Q: The target is a PGG domain-containing protein from Brassica, possibly just one domain of it, and the binder is a nanobody.

Target: MEAETDATKGQESKQQIRDEELFKAAESGNFLVFMSLSLQQLAKSISFRNKDGRSLLHVSASFGHSQIVKLLSSVDESKTVINSKDDEG

Starting nanobody: EVQLVESGGGLVQPGGSLRLSCAASGFTSDDYVTAWFRQAPGKEREGVSGIFSDDGSTYYADSVKGRFTISSDNAKNTVYLQMNSLRPEDTAVYYCARLEFYSGSGVPPGLFQYWGKGTLVTVSS

Backbone model:
Amino acid sequence: MEAETDATKGQESKQQIRDEELFKAAESGNFLVFMSLSLQQLAKSISFRNKDGRSLLHVSASFGHSQIVKLLSSVDESKTVINSKDDEG
Amino acid sequence: EVQLVESGGGLVQPGGSLRLSCAASGFTSDDYVTAWFRQAPGKEREGVSGIFSDDGSTYYADSVKGRFTISSDNAKNTVYLQMNSLRPEDTAVYYCARLEFYSGSGVPPGLFQYWGKGTLVTVSS
């Protein structure tokens, strides 16, 4: 508790404010909110969950915002780094 | 060597119009996003508009929706931002940026890999 190396926990608190903005953007289709984030912020956001336990990817897909889905999928390293074979996907 | 070059900035009166151009050269990918960002003095850079190469989908910041139009001319490898009904708060350096989607790898660090040097737009009487 006394270690200054817990600055990452403080970043998670600030991330909660960003969480609300990101879920609103995913619902409304406001693509530019996601494009304003750094890659690190976007990559971290993949693990965010709203009150219903849904991810940004699920919310974007459920509201039919295919380009936000495409962006989030390209950043989701657990899904997009399976292999680098050329399949256009 | 890949390059993005913005042009069309300048001094314009409130209510006026400008068209910015972003000329791309040296790129080989056909799956990308071209976006305009702007940074006013003392403010953080913000997204203005974007256009997807695959289906032509467009996006706008709320502050510019209805006044700005993004478009592309694939034959010229150029993306345009038509700015109408300009206001003093639109004064900023406008940057063109490009994100290329690469298969199998996710997005590289710094989401938009390529950036122009910017073009200044000043809206003032």

With residues numbered sequentially along each chain, not by an antibody scheme, how does this design sit?

A: Every structure and outcome here is computed, not observed in an experiment. The nanobody lies against a largely helical surface. Its Asp31 and Asp54 form salt bridges with target Lys70, and its Asp54 and Asp55 hydrogen-bond to target Gln67. In CDR2, Phe52 and Tyr59 rest against target Phe31 and Gln67. In CDR3, Phe101 meets target Lys70 and Leu71, Val107 meets target Leu39, Ser74 and Val75, and Leu111 meets target Leu42. The nanobody's Phe112 and framework Phe37 both contact target Met35.

Q: Call the best design so far the parent. In what direction, if any, would p.Asp54Ser in CDR2 move binding?

A: Predicted binding stays about level, so the parent stands. Serine gives up the salt bridge to target Lys70 and the hydrogen bond to target Gln67, which it only grazes. Those bonds may be worth little, as is common where water competes for polar groups.

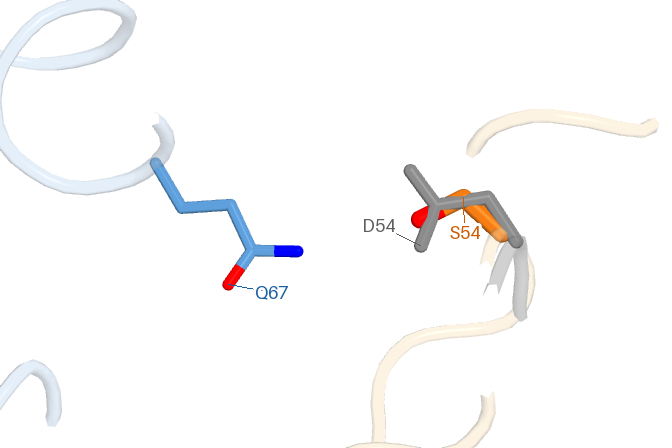
The p.Asp54Ser change beside target Gln67, with the old binder overlaid on the new pose, the old side chain gray, the new one orange and target residues blue. The close-ups each come from a single predicted structure, whose polar contacts are dashed; the discussion ignores those that don't recur across predictions.

Q: Does a variant with p.Ser57Thr in CDR2 and p.Ser105Gly in CDR3 retain, exceed or fall short of the parent's binding?

A: It is predicted to retain it, and neither change is adopted. The pose shifts, and threonine sits more fully against target Gln67 than serine does. Position 105 trades a faint contact with target Val81 for one with target Glu77.

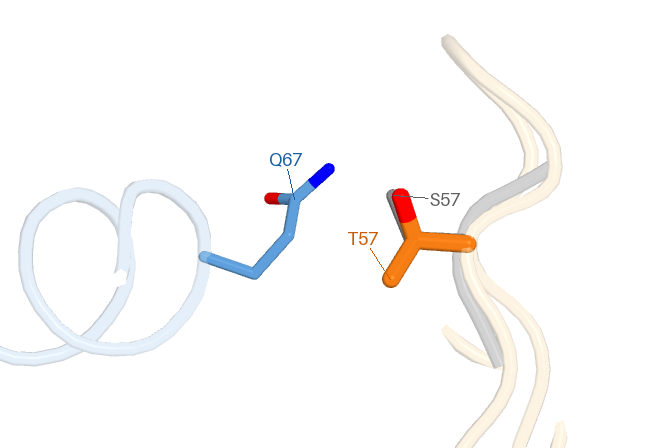
The p.Ser57Thr change next to target Gln67.

Q: Would you keep or drop p.Gly110Pro in CDR3?

A: Keep it; predicted binding improves, and this variant becomes the parent. Glycine brushes target Leu39 and proline has no stable partner, so direct contact does not explain the gain. As the pose shifts, the nanobody's Phe37 reaches target Ser36 and its Leu111 reaches target Ser74 and Val75, while its Phe112 leaves target Met35. Replacing flexible glycine may favor a loop shape that seats these neighbors better.

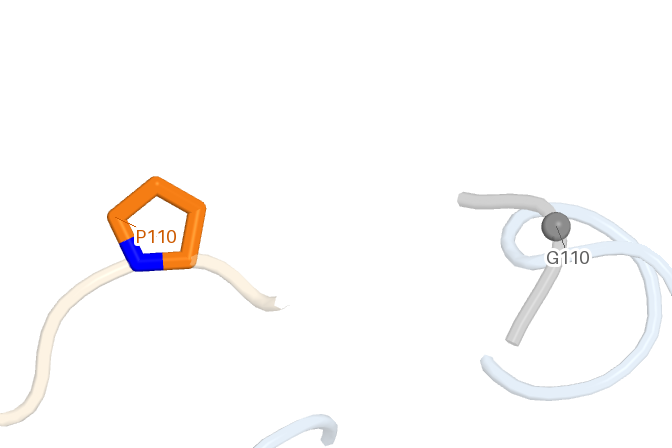
The p.Gly110Pro change, with the old binder overlaid on the new pose and no target residue near enough to draw.

Q: Which way, if any, does p.Phe101His in CDR3 move binding?

A: Sharply downward in the prediction, so it is discarded. Phenylalanine lies against target Lys70 and Leu71, whereas the histidine variant cannot be placed reliably. Leucine and the carbon stem of lysine offer a greasy surface, which probably suits a polar ring poorly.

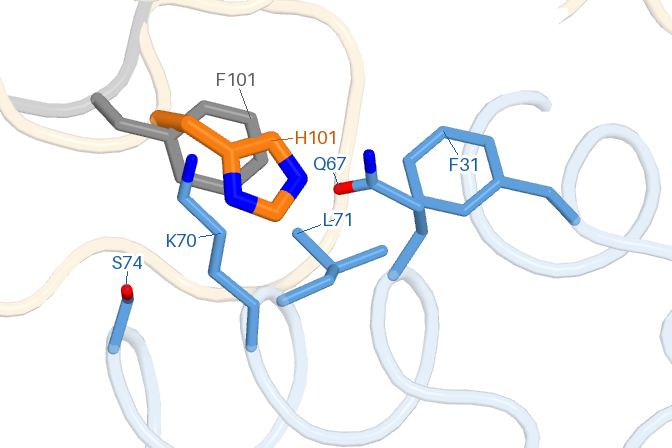
The p.Phe101His variant overlaid on the parent's pose, near target Phe31, Lys70, Leu71 and Ser74.

Q: How does p.Ala35Leu in CDR1, together with p.Phe101Lys, compare with the parent?

A: Its predicted binding falls far short, and the parent stays. In the parent, Ala35 touches target Met35 and Phe101 covers target Lys70 and Leu71; the variant has no dependable pose. A positive charge beside target Lys70 is a plausible culprit, but the two changes cannot be separated.

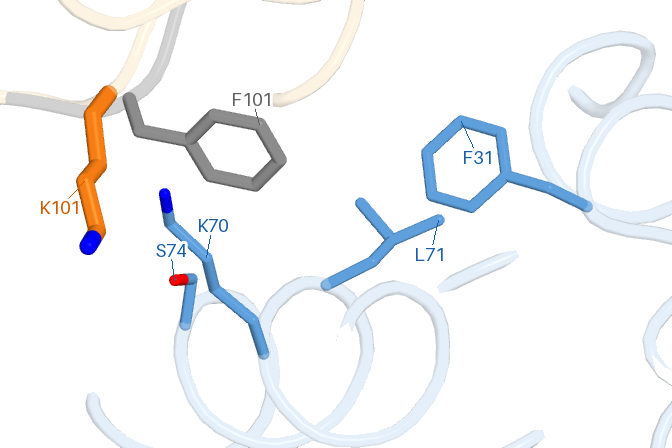
The p.Phe101Lys change overlaid on the parent's pose, near target Phe31, Lys70, Leu71 and Ser74.

Q: Keep or drop p.Val33Tyr in CDR1?

A: Drop it; predicted binding suffers badly. Valine nestles against target Phe31 and Met35, and with tyrosine the placement becomes uncertain. A long ring tipped with a hydroxyl may be too bulky or too polar for that nonpolar spot.

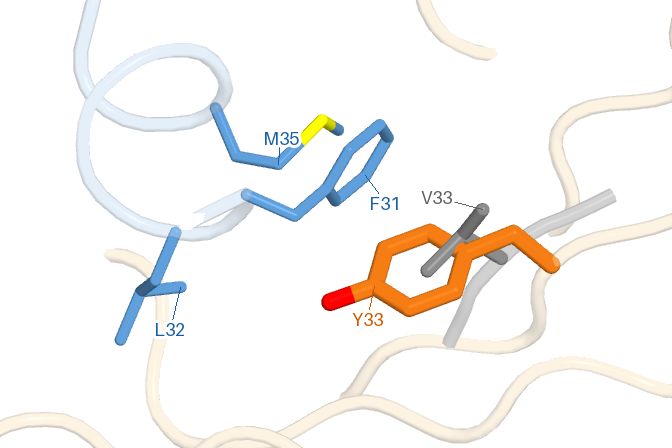
The p.Val33Tyr change beside target Phe31, Leu32 and Met35.

Q: Does p.Val107Tyr in CDR3 move binding up or down?

A: Neither, by the prediction, so valine stays. In this parent Val107 no longer has a lasting target contact, and tyrosine finds none, which probably explains the tolerance. Elsewhere, the nanobody's Leu111 gains target Leu71 and its Asp54 loses the salt bridge to target Lys70.

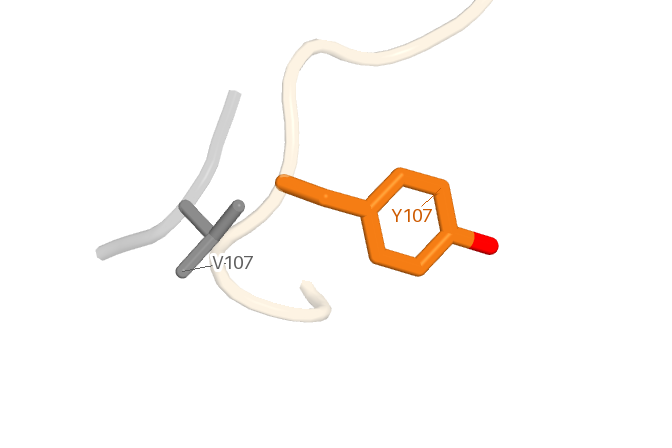
The p.Val107Tyr change, with no target residue close enough to show.

Q: Does p.Asp55Arg in CDR2 with p.Phe101Gln match, exceed or fall short of the parent?

A: It is computed to fall far short and is set aside. The parent's Asp55 only skims target Gln67, while its Phe101 lies on target Lys70 and Leu71. No trustworthy pose emerges for the variant. Another polar replacement at 101 fits the histidine result, though the arginine could contribute.

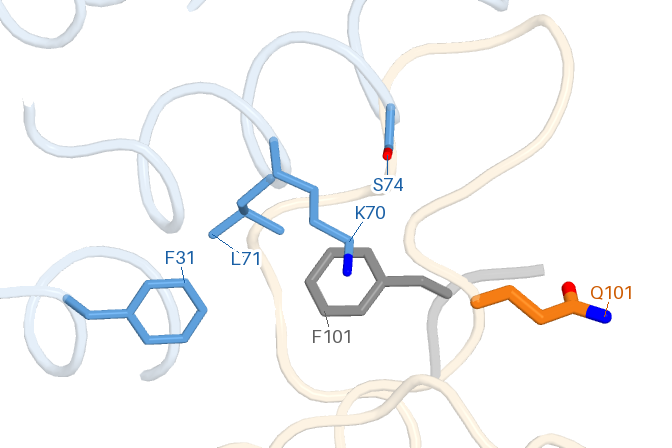
The p.Phe101Gln change overlaid on the parent's pose, near target Phe31, Lys70, Leu71 and Ser74.

Q: Would you keep p.Phe52Tyr in CDR2?

A: No; predicted binding drops steeply. Tyrosine still meets target Gln67 and adds a hydrogen bond to target Lys70, but loses target Phe31. In the shifted pose, the nanobody's Asp54 loses its bonds and its Leu111 leaves target Ser74, although its Phe112 regains target Met35. The hydroxyl seems to draw the ring away from a more valuable aromatic contact.

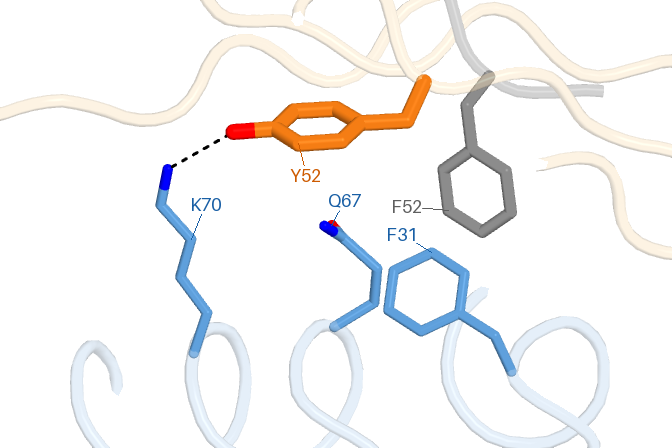
The p.Phe52Tyr change among target Phe31, Gln67 and Lys70.

Q: In what direction, if any, does p.Phe52Lys move binding?

A: Far downward in the prediction, so phenylalanine stays. Its ring contacts target Phe31 and Gln67, while the lysine variant has no reliable placement. A flexible, charged chain is probably a poor substitute for a flat nonpolar face.

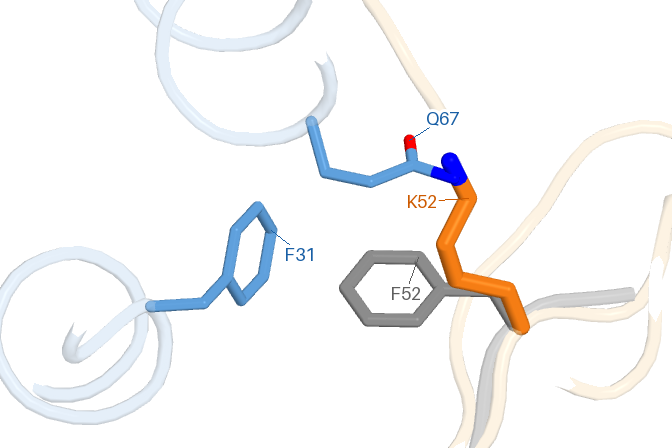
The p.Phe52Lys variant overlaid on the parent's pose, beside target Phe31 and Gln67.

Q: How does p.Asp54Arg measure up to the parent?

A: It roughly retains the predicted binding and is not adopted. Aspartate's bonds to target Gln67 and Lys70 give way to a glancing contact with that lysine, while the nanobody's Ser57 gains a hydrogen bond to target Gln67. Tolerance of a reversed charge suggests again that this salt bridge is dispensable.

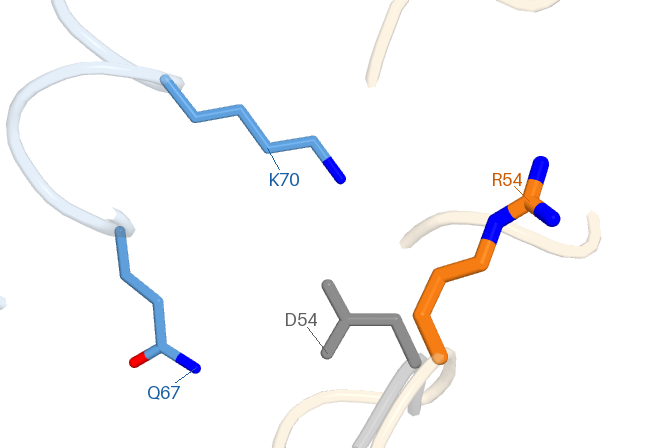
The p.Asp54Arg change near target Gln67 and Lys70.

Q: Keep or drop p.Gln113Lys in CDR3?

A: Keep it; computed binding improves, making this the parent. Like glutamine, lysine hydrogen-bonds to the backbone of target Met35 and Leu37 and rests on target Leu39, but it also lies against target Met35. Its charged tip may suit backbone carbonyls where the helix gives way to a loop. The pose also shifts, and the nanobody's Asp55 and Ser57 gain hydrogen bonds to target Gln67, so the benefit may not be wholly local.

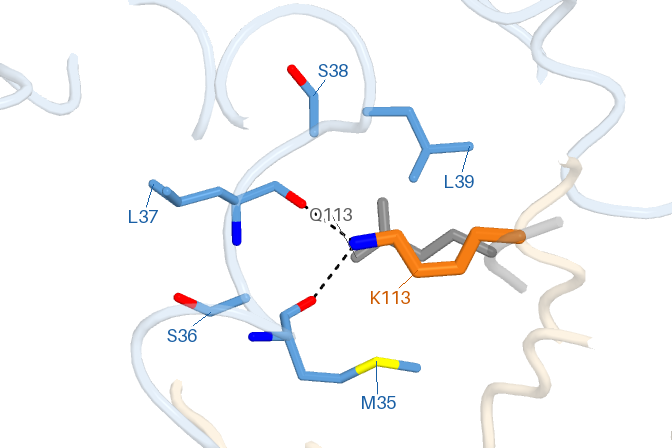
The p.Gln113Lys change beside target Met35, Ser36, Leu37, Ser38 and Leu39.

Q: Which way does binding go with p.Ala35Trp and p.Asp54Thr together?

A: It is predicted to hold about steady, and the parent remains. Tryptophan contacts target Met35 as alanine does, while threonine only grazes target Gln67 and Lys70 in place of aspartate's bonds. The pose adjusts: the nanobody's Val33 and Lys113 lose their packing with target Met35, and its Leu99 leaves target Leu71. The large ring apparently fits, perhaps at its neighbors' expense.

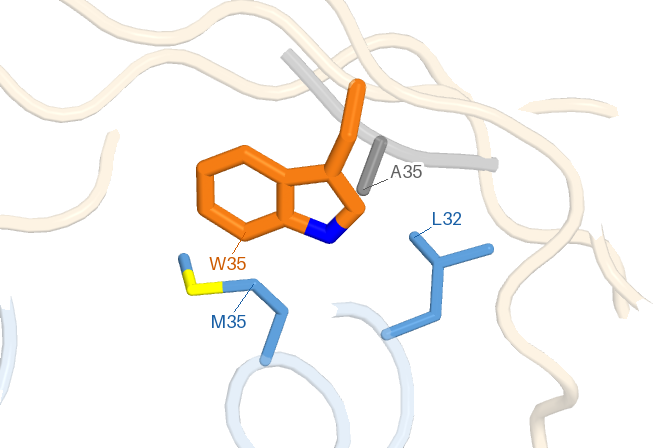
The p.Ala35Trp change next to target Leu32 and Met35.

Q: Does p.Asp54Asn retain, exceed or fall short of the parent's binding?

A: It retains it in the prediction and is not carried forward. Asparagine preserves the hydrogen bond to target Gln67 but, being neutral, cannot form the salt bridge to target Lys70. The charge again appears unnecessary.

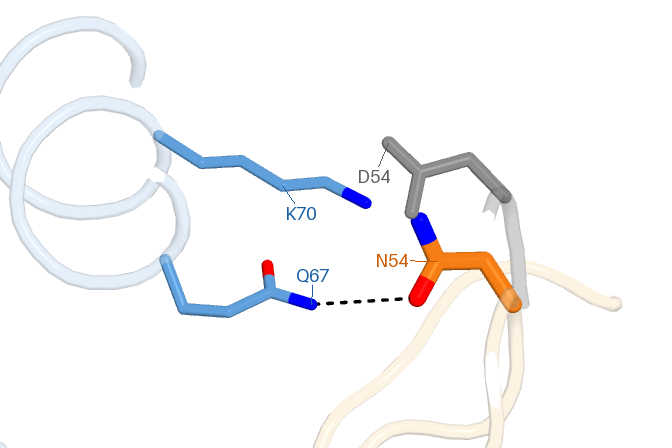
The p.Asp54Asn change beside target Gln67 and Lys70.

Q: On the parent carrying Lys113, would you keep or drop p.Phe52Tyr?

A: Drop it; predicted binding suffers, though less severely than before. Tyrosine again stays on target Gln67 and trades target Phe31 for a hydrogen bond to target Lys70. As the pose moves, the nanobody's Asp54 loses its bond to target Gln67, its Phe101 leaves target Ser74, and its Lys113 no longer lies against target Met35. The repeated trade suggests that the contact with target Phe31 matters.

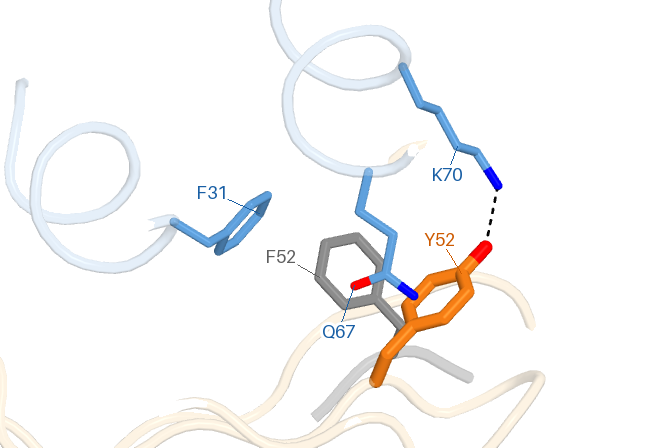
The p.Phe52Tyr change with target Phe31, Gln67 and Lys70.

Q: Where does p.Leu99Lys in CDR3 take binding?

A: Steeply downward in the prediction, so it is discarded. Leucine sits against target Leu71, while lysine only brushes target Leu71 and Ser74. The pose shifts, pulling the nanobody's Lys113 from target Met35 and its Leu111 from target Val75. Its Leu111 gains target Leu71 and its Phe112 gains target Met35, but these seem not to offset a charge in hydrophobic surroundings.

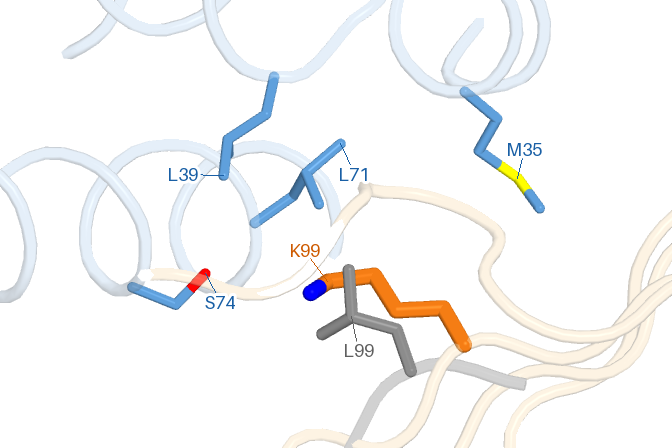
The p.Leu99Lys change among target Met35, Leu39, Leu71 and Ser74.

Q: How does p.Tyr59Lys in CDR2 with p.Pro110Leu in CDR3 compare with the parent?

A: It exceeds it in predicted binding and becomes the parent. Tyrosine covers target Phe31, Leu32 and Gln67, whereas lysine merely skims target Gly29 and Gln67. Leucine reaches target Val81, where proline has no stable partner, and the nanobody's Pro109 gains target Glu77. Its Asp54 and Asp55 lose their bonds to the target. The new hydrophobic contact is a plausible source of the gain, but neither change is isolated.

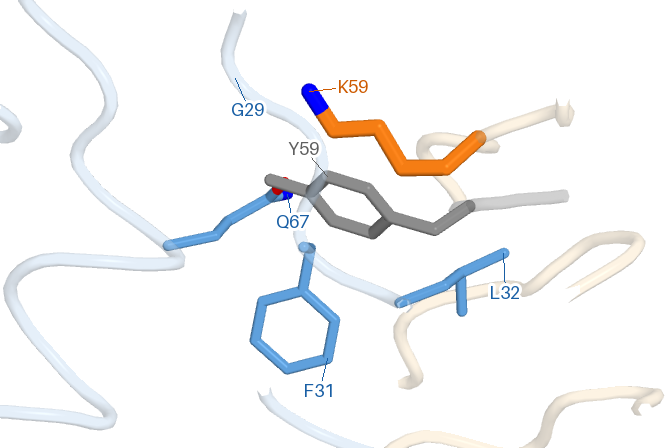
The p.Tyr59Lys change near target Gly29, Phe31, Leu32 and Gln67.

Q: Would you keep or drop p.Phe101Ile?

A: Either way; predicted binding hardly shifts, so phenylalanine stays. Isoleucine holds on to target Lys70 and Ser74, though not target Leu71. Set against the polar replacements, this suggests that the position needs nonpolar bulk rather than an aromatic ring.

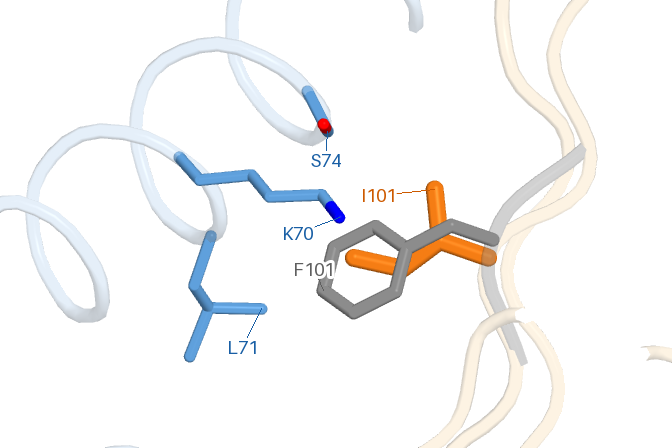
The p.Phe101Ile change beside target Lys70, Leu71 and Ser74.

Q: Which design is best overall?

A: The one carrying p.Tyr59Lys, p.Gly110Leu (by way of proline) and p.Gln113Lys. It is predicted to bind far better than the starting design, with a confidently modelled interface.

Final nanobody: EVQLVESGGGLVQPGGSLRLSCAASGFTSDDYVTAWFRQAPGKEREGVSGIFSDDGSTKYADSVKGRFTISSDNAKNTVYLQMNSLRPEDTAVYYCARLEFYSGSGVPPLLFKYWGKGTLVTVSS

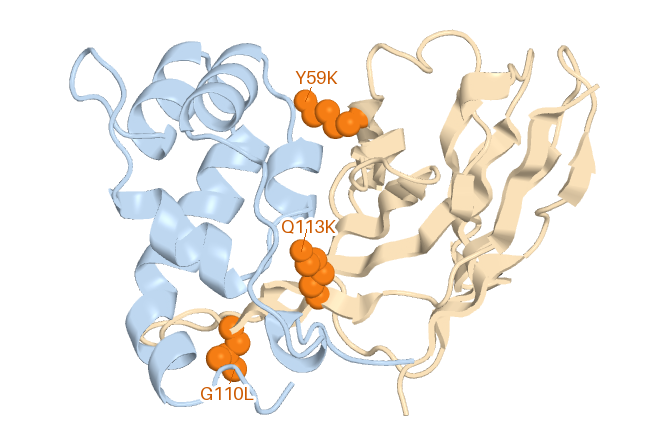
The final complex, with the target pale blue, the binder pale orange and side chains that differ from the start as orange spheres.

Q: What does this target want from a binder?

A: The predictions favor nonpolar cover for target Phe31, Met35 and Leu71. On the nanobody, that means compact valine at 33, phenylalanine at 52, leucine at 99, and phenylalanine or isoleucine at 101, supported by framework Phe37. They also favor lysine at 113, bonding to the backbone of target Met35 and Leu37, and proline or leucine over glycine at 110. In the best design, CDR3 residues 109 to 111 extend the contact across target Leu39, Ser74, Glu77 and Val81.

The nanobody's Asp31 keeps its salt bridge to target Lys70, though no variant tests it, and its Ser57 hydrogen-bonds to target Gln67. Positions 54 and 107 appear permissive. The predictions argue against tyrosine at 33 or 52, lysine at 52 or 99, and polar side chains at 101: here, hydrophobic contact should not be traded for an extra hydrogen bond or charge.